Reading a Nanobody Interface Through Its Side Chains

A tryptophan, the only one in the binding site, sits on a strand of our target, a gamma-butyrobetaine hydroxylase-like N-terminal domain-containing protein from Nitrospirota. The binder is a nanobody (VHH) of 124 residues. Every structure here is predicted, and every verdict on binding is computed from those structures rather than measured.

Target sequence: MAEIVLEPKDMSWIDKGVLGIEWNDGHRGVYPVRYLRQQCPCAACVDEWTGERRLKADEVPLLIMLQDIESVGRYALQFKWSDGHDTGIYSYQLLRRLCQCDLCQPIKPTQPRSRKLL

Starting nanobody: QVQLQESGGGLVQPGSSLRLSCAASGFSISEYYMHWVRQAPGKGPEWVSSIFRGSNIRNYATSVKGRFSISRDNPSKTLYLQMNSLRPEDSAVYYCAASKRFLLYGNVDEIDYRGQGTQVTVSS

Folding the sequences together gives this model.
Amino acid sequence: MAEIVLEPKDMSWIDKGVLGIEWNDGHRGVYPVRYLRQQCPCAACVDEWTGERRLKADEVPLLIMLQDIESVGRYALQFKWSDGHDTGIYSYQLLRRLCQCDLCQPIKPTQPRSRKLL
Amino acid sequence: QVQLQESGGGLVQPGSSLRLSCAASGFSISEYYMHWVRQAPGKGPEWVSSIFRGSNIRNYATSVKGRFSISRDNPSKTLYLQMNSLRPEDSAVYYCAASKRFLLYGNVDEIDYRGQGTQVTVSS
């Protein structure tokens, strides 16, 4: 399928440890940084032949931080992490798929009934 | 030798627009993250906006998002800040700045070069 060429327009912190990317399609993407690290696409983190994740979710430190962000051409970002990892190149298509906002997560954790509601 | 020189400041009424310019010499601005930082009297420096090295990805402080626009022209080695809908709390000396690293969390301590500044005063 031919996609519109996605590019970030703006980047900002939505909250502590939550990166926001405003895309040129108008979507406001939500990216918890620990989740981004857990989803690193590099060969150390993902088997390139099978697609299986080598990196276990609980192997990423709870207090993982971004240390730097660089653009790669006009198609990707490279993140540098506080655990020293810097080999992941996240295409804009991948980043768009990884968005964790309410609209992009069609199956969300069931919230318990709030005592406050009624 | 690296130099950054700001211009375009002035005294304006609330709601007005201004465009700041920053002329760079001694380096290529496309190879640095470029920033605007402002400092009001009696306050510490406040990061305002950045543009990525090697791309046009932009970043804004919450207080200016939607009102300010950063841009650059690499051939003329010039960084710009378009400031619309100016408010009295935008009054400050505005500095052009450059860094090798992205300013995560607006941390101005990572700035490598800074200009002399241009005064912006918004008063009714």

Numbering runs sequentially along each chain and follows no antibody scheme. The tryptophan is target W13, on a strand that also carries K9, D10, M11 and S12. Across the site, target loop residues M65 and L66 lead into a strand running from Q67 to S71.

At the start, the binder's CDR2 spans both strands: R58 pairs its backbone with target K9 and M11, F52 rests against target M11 and I69, and R53 forms a salt bridge with target E70. From CDR3, L104 and Y105 lie against the tryptophan. The starting design is the current lead until a variant outranks it, and all replacements are in the binder.

1. Is F52R/N56S likely to harm binding? Result: Yes, it is predicted to be harmful. In the current lead, binder F52 covers target M11 and I69, while its CDR2 neighbour N56 only grazes target K9. The variant cannot be placed reliably on the target. A charged arginine facing two hydrophobic side chains is the likelier culprit, although this trial cannot separate the replacements.

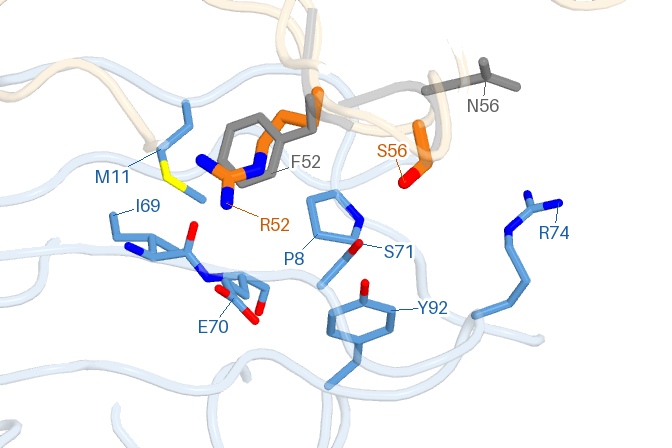
F52R/N56S laid onto the earlier design's pose near target M11 and I69, with old side chains gray, new ones orange and target residues blue. Dashes in these pictures mark polar contacts in a single prediction; some don't hold up in repeat predictions, and the text doesn't count them.

2. Does the F52Y variant bind less or more avidly than the current lead? Result: Less avidly, by prediction. Tyrosine keeps the ring and adds only a hydroxyl, yet no dependable binding arrangement emerges. Burying a hydroxyl without a partner is costly, so the patch at target M11 and I69 may prefer a wholly nonpolar ring.

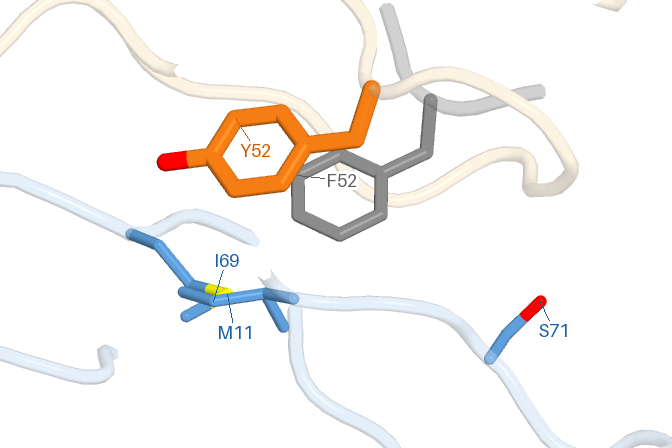
F52Y beside target M11, I69 and S71.

3. Is this binder improved by R58T? Result: It appears so in the model, and the variant becomes the current lead. Both residues pair their backbone with target K9 and M11. Threonine adds hydrogen bonds to target D10 and the K9 backbone, and binder I57 now leans on D10 too. A short side chain holds its hydroxyl near the main chain, which probably suits two closely paired strands.

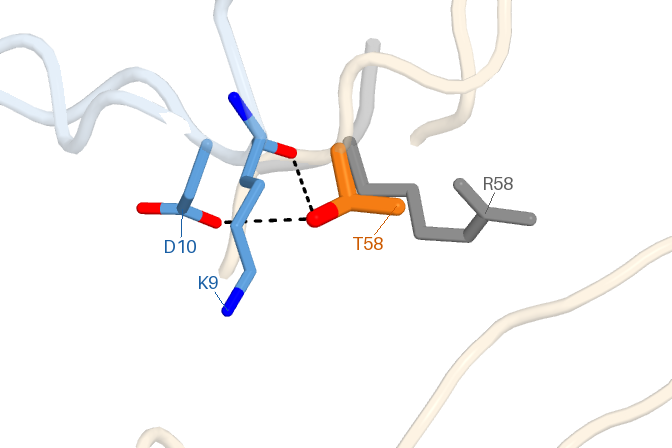
R58T beside target K9 and D10.

4. Can you tell me if R53K/I57H compromises binding? Result: Yes, predicted binding is badly compromised. In the current lead, binder R53 pairs with target E70, and I57 fits against target P8, D10 and M11. The variant has no trustworthy pose. Lysine keeps the charge but lacks arginine's forked tip, and histidine makes a hydrophobic contact more polar; either could be responsible.

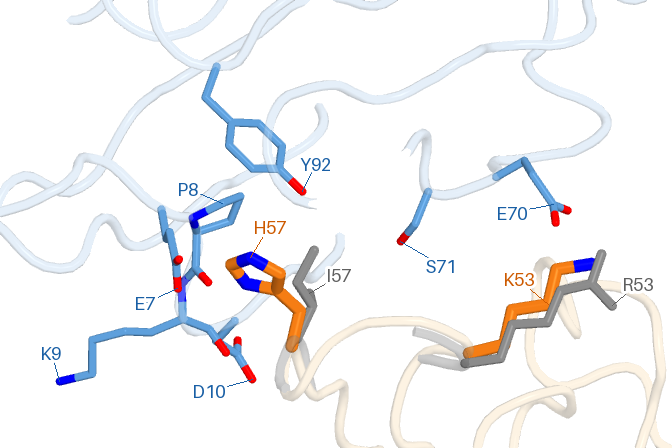
R53K/I57H laid onto the earlier design's pose, near target P8, D10 and E70.

5. Is binding gained or reduced with G54Y/N59H? Result: Gained, in the prediction, and both CDR2 replacements join the current lead. Binder N59 was by now only brushing the target, whereas H59 hydrogen-bonds to the backbone of target M11. Y54, like the glycine before it, just skims target G73 and R74, and now S71 as well. Binder Y33 and R53 gain hydrogen bonds to target S71, while two CDR3 packing contacts lapse. The histidine's bond is a plausible cause, but the pair shares the credit.

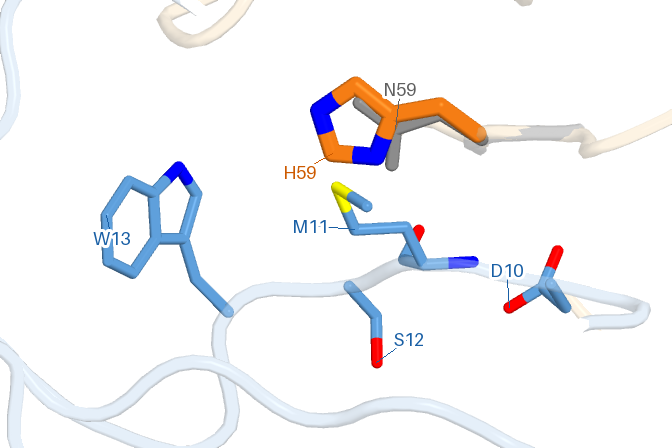
N59H beside target D10, M11, S12 and W13.

6. Is Y33L likely to be harmful to binding? Result: Yes, a large loss is predicted. In the current lead, this CDR1 tyrosine hydrogen-bonds to target E70 and the backbone of S71. Leucine makes no lasting contact, and binder R53 loses its own bond to S71. Shorter and without a hydroxyl, leucine presumably can neither reach this strand nor satisfy its polar groups.

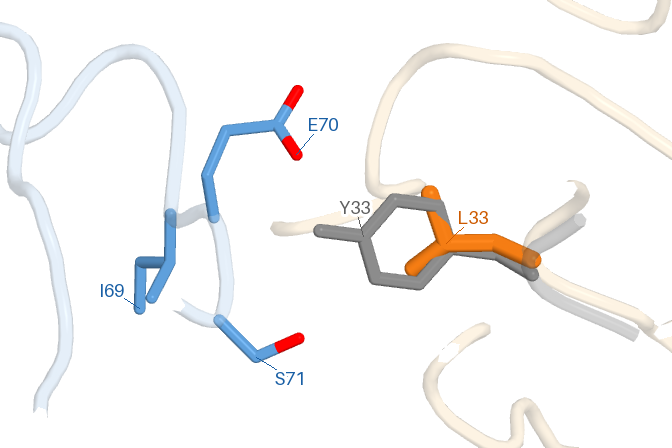
Y33L beside target I69, E70 and S71.

7. Would you say the T58F variant binds less or more avidly than the current lead? Result: Much less avidly, as modelled. The backbone pairing with target K9 and M11 survives, but threonine's additional bonds to K9 and D10 disappear. Some new packing elsewhere does not compensate, which suggests that the hydroxyl is worth more here than bulk.

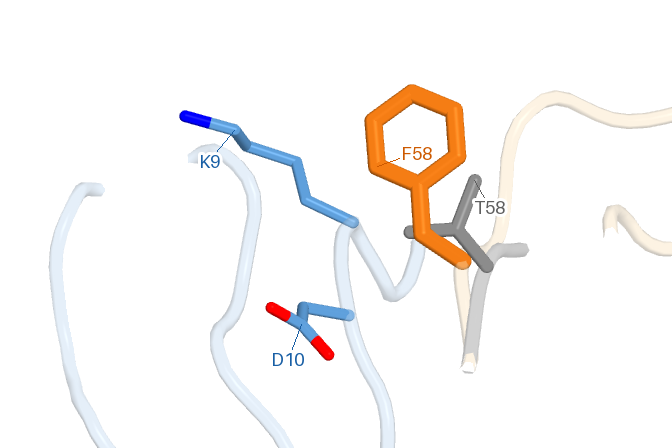
T58F beside target K9 and D10.

8. Is the binder improved by T58Y/Y105L? Result: It appears not; predicted binding worsens sharply. No convincing complex is found, so we must reason from the current lead. Tyrosine at 58 probably holds its hydroxyl too far out to mimic threonine. Leucine at 105 removes a residue that lies against target W13 and hydrogen-bonds to the L66 backbone. Both may contribute.

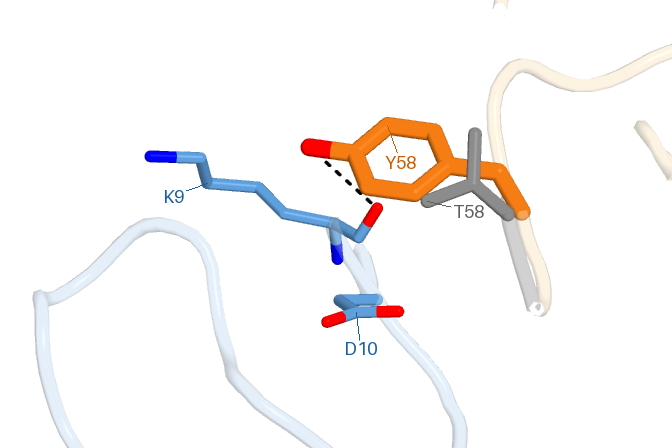
T58Y beside target K9 and D10.

9. Does R53H/Y105F compromise binding? Result: Yes, severely, according to the prediction. The variant's position on the target is uncertain. Histidine is short and mostly uncharged, a poor substitute for arginine opposite target E70. Phenylalanine keeps a ring for target W13 but has no hydroxyl to offer the L66 backbone. We cannot tell which loss weighs more.

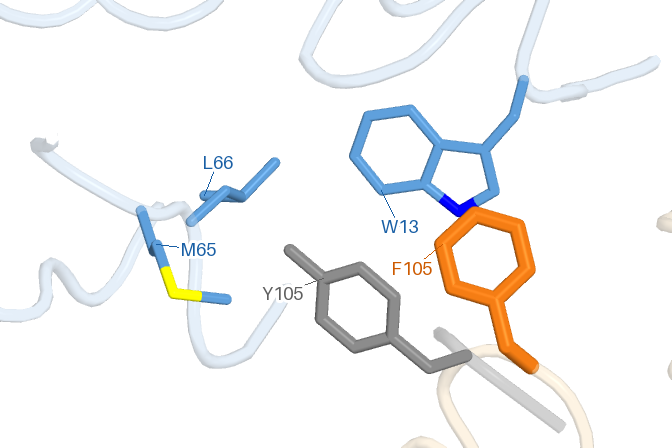
Y105F laid onto the earlier design's pose, near target W13, M65 and L66.

10. Is binding gained or reduced with Y105S? Result: Greatly reduced, in the model. Here position 105 changes alone, and that is enough to leave the nanobody without a reliable pose. Serine has a hydroxyl, but neither the ring to cover target W13 nor, presumably, the length to reach the L66 backbone. Tyrosine seems valuable for its size and reach.

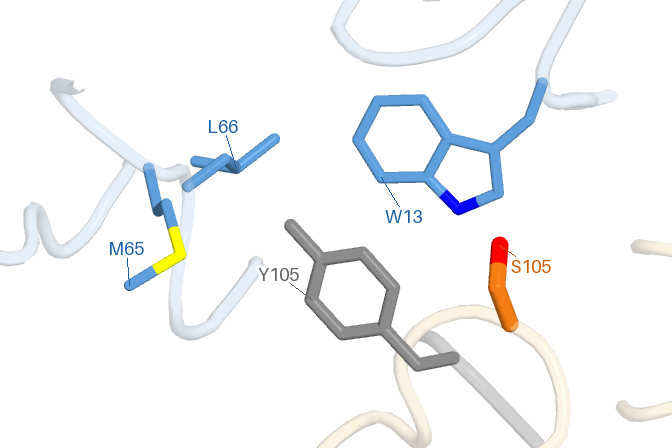
Y105S beside target W13, M65 and L66.

11. Is H59V likely to harm binding? Result: Yes, it is computed to be harmful. Valine packs against target M11, where histidine hydrogen-bonded to the backbone. Binder T58 also loses its bond to target D10, and binder Y33 its bond to target S71. Trading these polar contacts for packing looks unfavorable, which supports a role for H59 in trial 5.

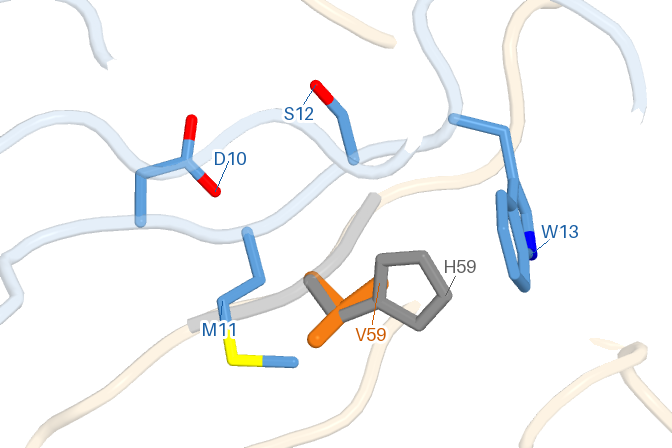
H59V beside target D10, M11, S12 and W13.

12. May I ask whether the T58I variant binds less or more avidly than the current lead? Result: Far less avidly, by prediction. Isoleucine branches near the backbone just as threonine does, and it preserves the strand pairing. Yet the extra bonds to target K9 and D10 vanish, and binder I57 comes away from D10. Branching alone seems insufficient, pointing again to the hydroxyl.

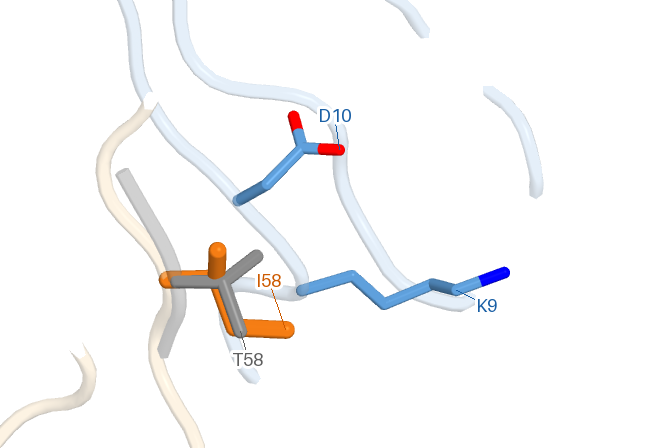
T58I beside target K9 and D10.

13. Is this binder improved by N56D/F102L? Result: It appears so; predicted binding strengthens, and both replacements enter the current lead. In CDR3, F102 was making only glancing contact, whereas L102 settles against target I69 and uses its backbone to hydrogen-bond to target D68. Binder D56, like N56, hardly reaches target K9, though its charge could attract that lysine. Binder S55 takes over from Y33 and R53 in bonding to target S71, and binder I57 and Y105 add packing. The smaller leucine may let the loop seat better, but neither replacement is tested alone.

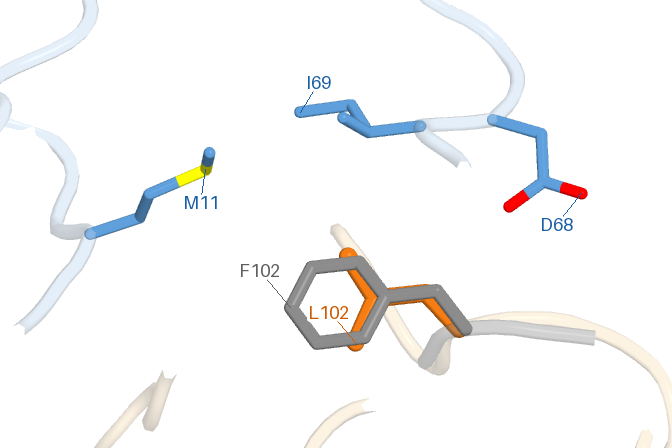
F102L beside target M11, D68 and I69.

14. Can you tell me if L102I/L104H compromises binding? Result: Yes, modelled binding is heavily compromised. In the current lead, binder L104 nestles among target W13, L66 and I69, with L102 also on I69. The variant yields no credible pose. A polar histidine probably suits that hydrophobic cluster poorly, although isoleucine's different branching at 102 could also disturb the loop.

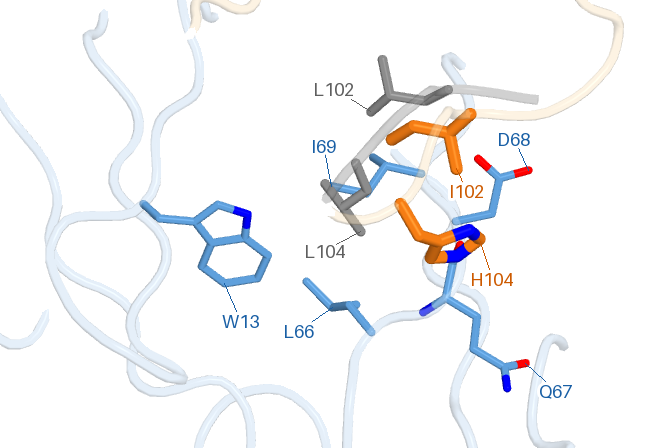
L102I/L104H laid onto the earlier design's pose, near target W13, L66, D68 and I69.

15. Is binding gained or reduced with L102H/Y105M? Result: Reduced by a wide margin, as computed. Binder H102 only grazes target D68 and I69, giving up leucine's hydrogen bond and packing. Binder M105 still meets target W13 but loses M65 and L66, including the backbone bond. Binder H59 also loses its bond to target M11. Both replaced positions shed contacts, so both may be to blame.

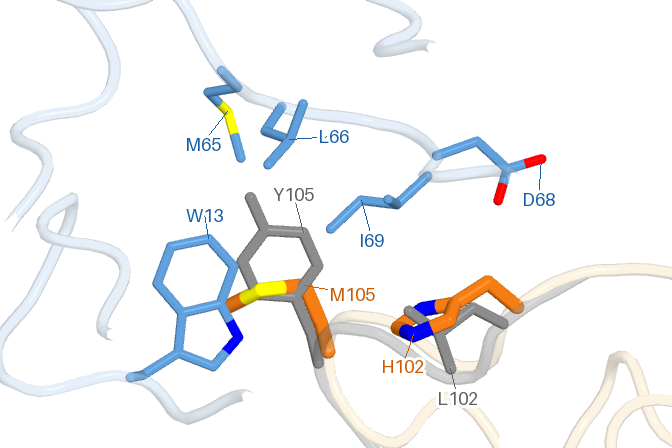
L102H/Y105M beside target W13, M65, L66, D68 and I69.

16. Is T58R/N107G likely to be harmful to binding? Result: Yes, weaker binding is expected. Arginine keeps the backbone pairing and forms a salt bridge with target D10, but threonine's extra hydrogen bonds go, and binder I57, Y60 and K65 all lose contacts with D10. One new salt bridge seems to displace a whole network. Binder position 107 has no stable target contact either way, though glycine could loosen CDR3. Trial 3 independently favors threonine over arginine.

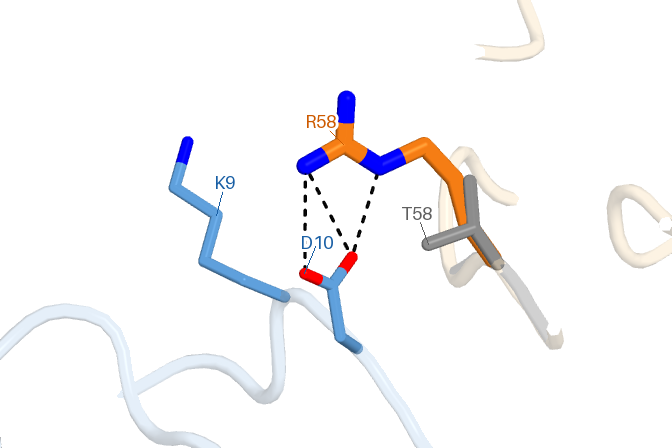
T58R beside target K9 and D10.

17. Does the F52I/T58I variant bind less or more avidly than the current lead? Result: Much less avidly, in the prediction. It cannot be positioned with confidence. Isoleucine at 52 is nonpolar but may be too small to span target M11 and I69. However, T58I was very costly alone in trial 12, so we learn little about F52I itself.

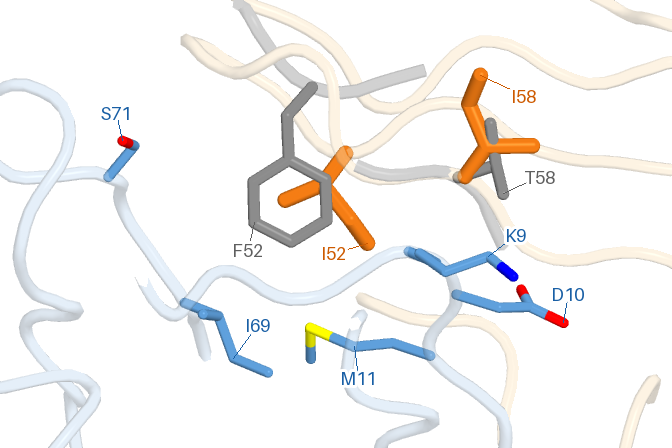
F52I/T58I beside target K9, D10, M11 and I69.

18. Is the binder improved by R53Y? Result: It appears not; predicted binding falls steeply. The salt bridge to target E70 is gone, and tyrosine scarcely meets that glutamate. Binder Y54 picks up packing against target S71 and G73 without rescuing the design. Losing the charge pair is the most direct explanation.

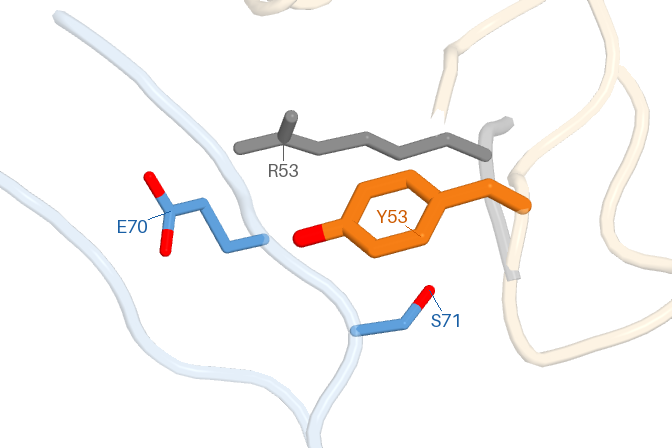
R53Y beside target E70 and S71.

The best design overall is the one from trial 13, carrying G54Y/N56D/R58T/N59H/F102L. Its predicted binding is far better than that of the start, and its interface is modelled with confidence.

Final nanobody: QVQLQESGGGLVQPGSSLRLSCAASGFSISEYYMHWVRQAPGKGPEWVSSIFRYSDITHYATSVKGRFSISRDNPSKTLYLQMNSLRPEDSAVYYCAASKRLLLYGNVDEIDYRGQGTQVTVSS

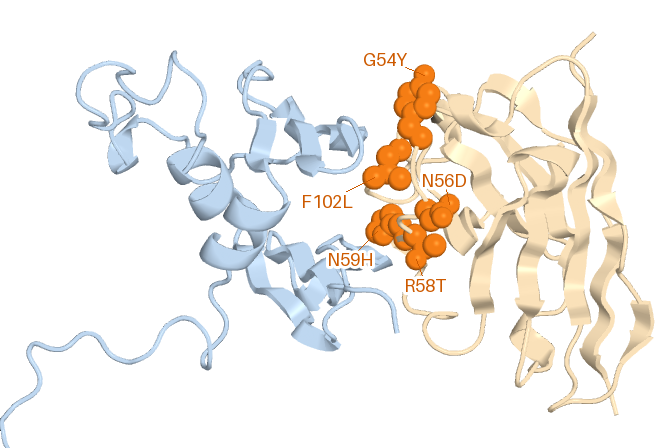
The whole final complex, with the target pale blue, the binder pale orange and the side chains that differ from the start as orange spheres.

So what does this target want from a binder? Along the target strand from K9 to W13, the predictions favor backbone pairing reinforced by polar side chains: threonine at binder 58 for target K9 and D10, and histidine at 59 for the M11 backbone. Over the hydrophobic surface of target P8, M11, W13, L66 and I69, they favor the binder's nonpolar F52, I57, L102 and L104, although the last three are varied only alongside other replacements. They also favor arginine at 53 opposite target E70, and tyrosines at 33 and 105, long enough to hydrogen-bond to the target's backbone, with the latter covering W13 as well. Binder Y54 and D56 make little contact, and their separate worth is unknown.

The predictions argue against adding polarity at 52, swapping threonine at 58 for something larger or nonpolar, trading the hydrogen bond at 59 for packing, removing the charge at 53, and shortening the tyrosine at 33 or 105. Where a variant gives up a well-placed polar contact at one of these positions, extra packing nearby does not restore its predicted binding.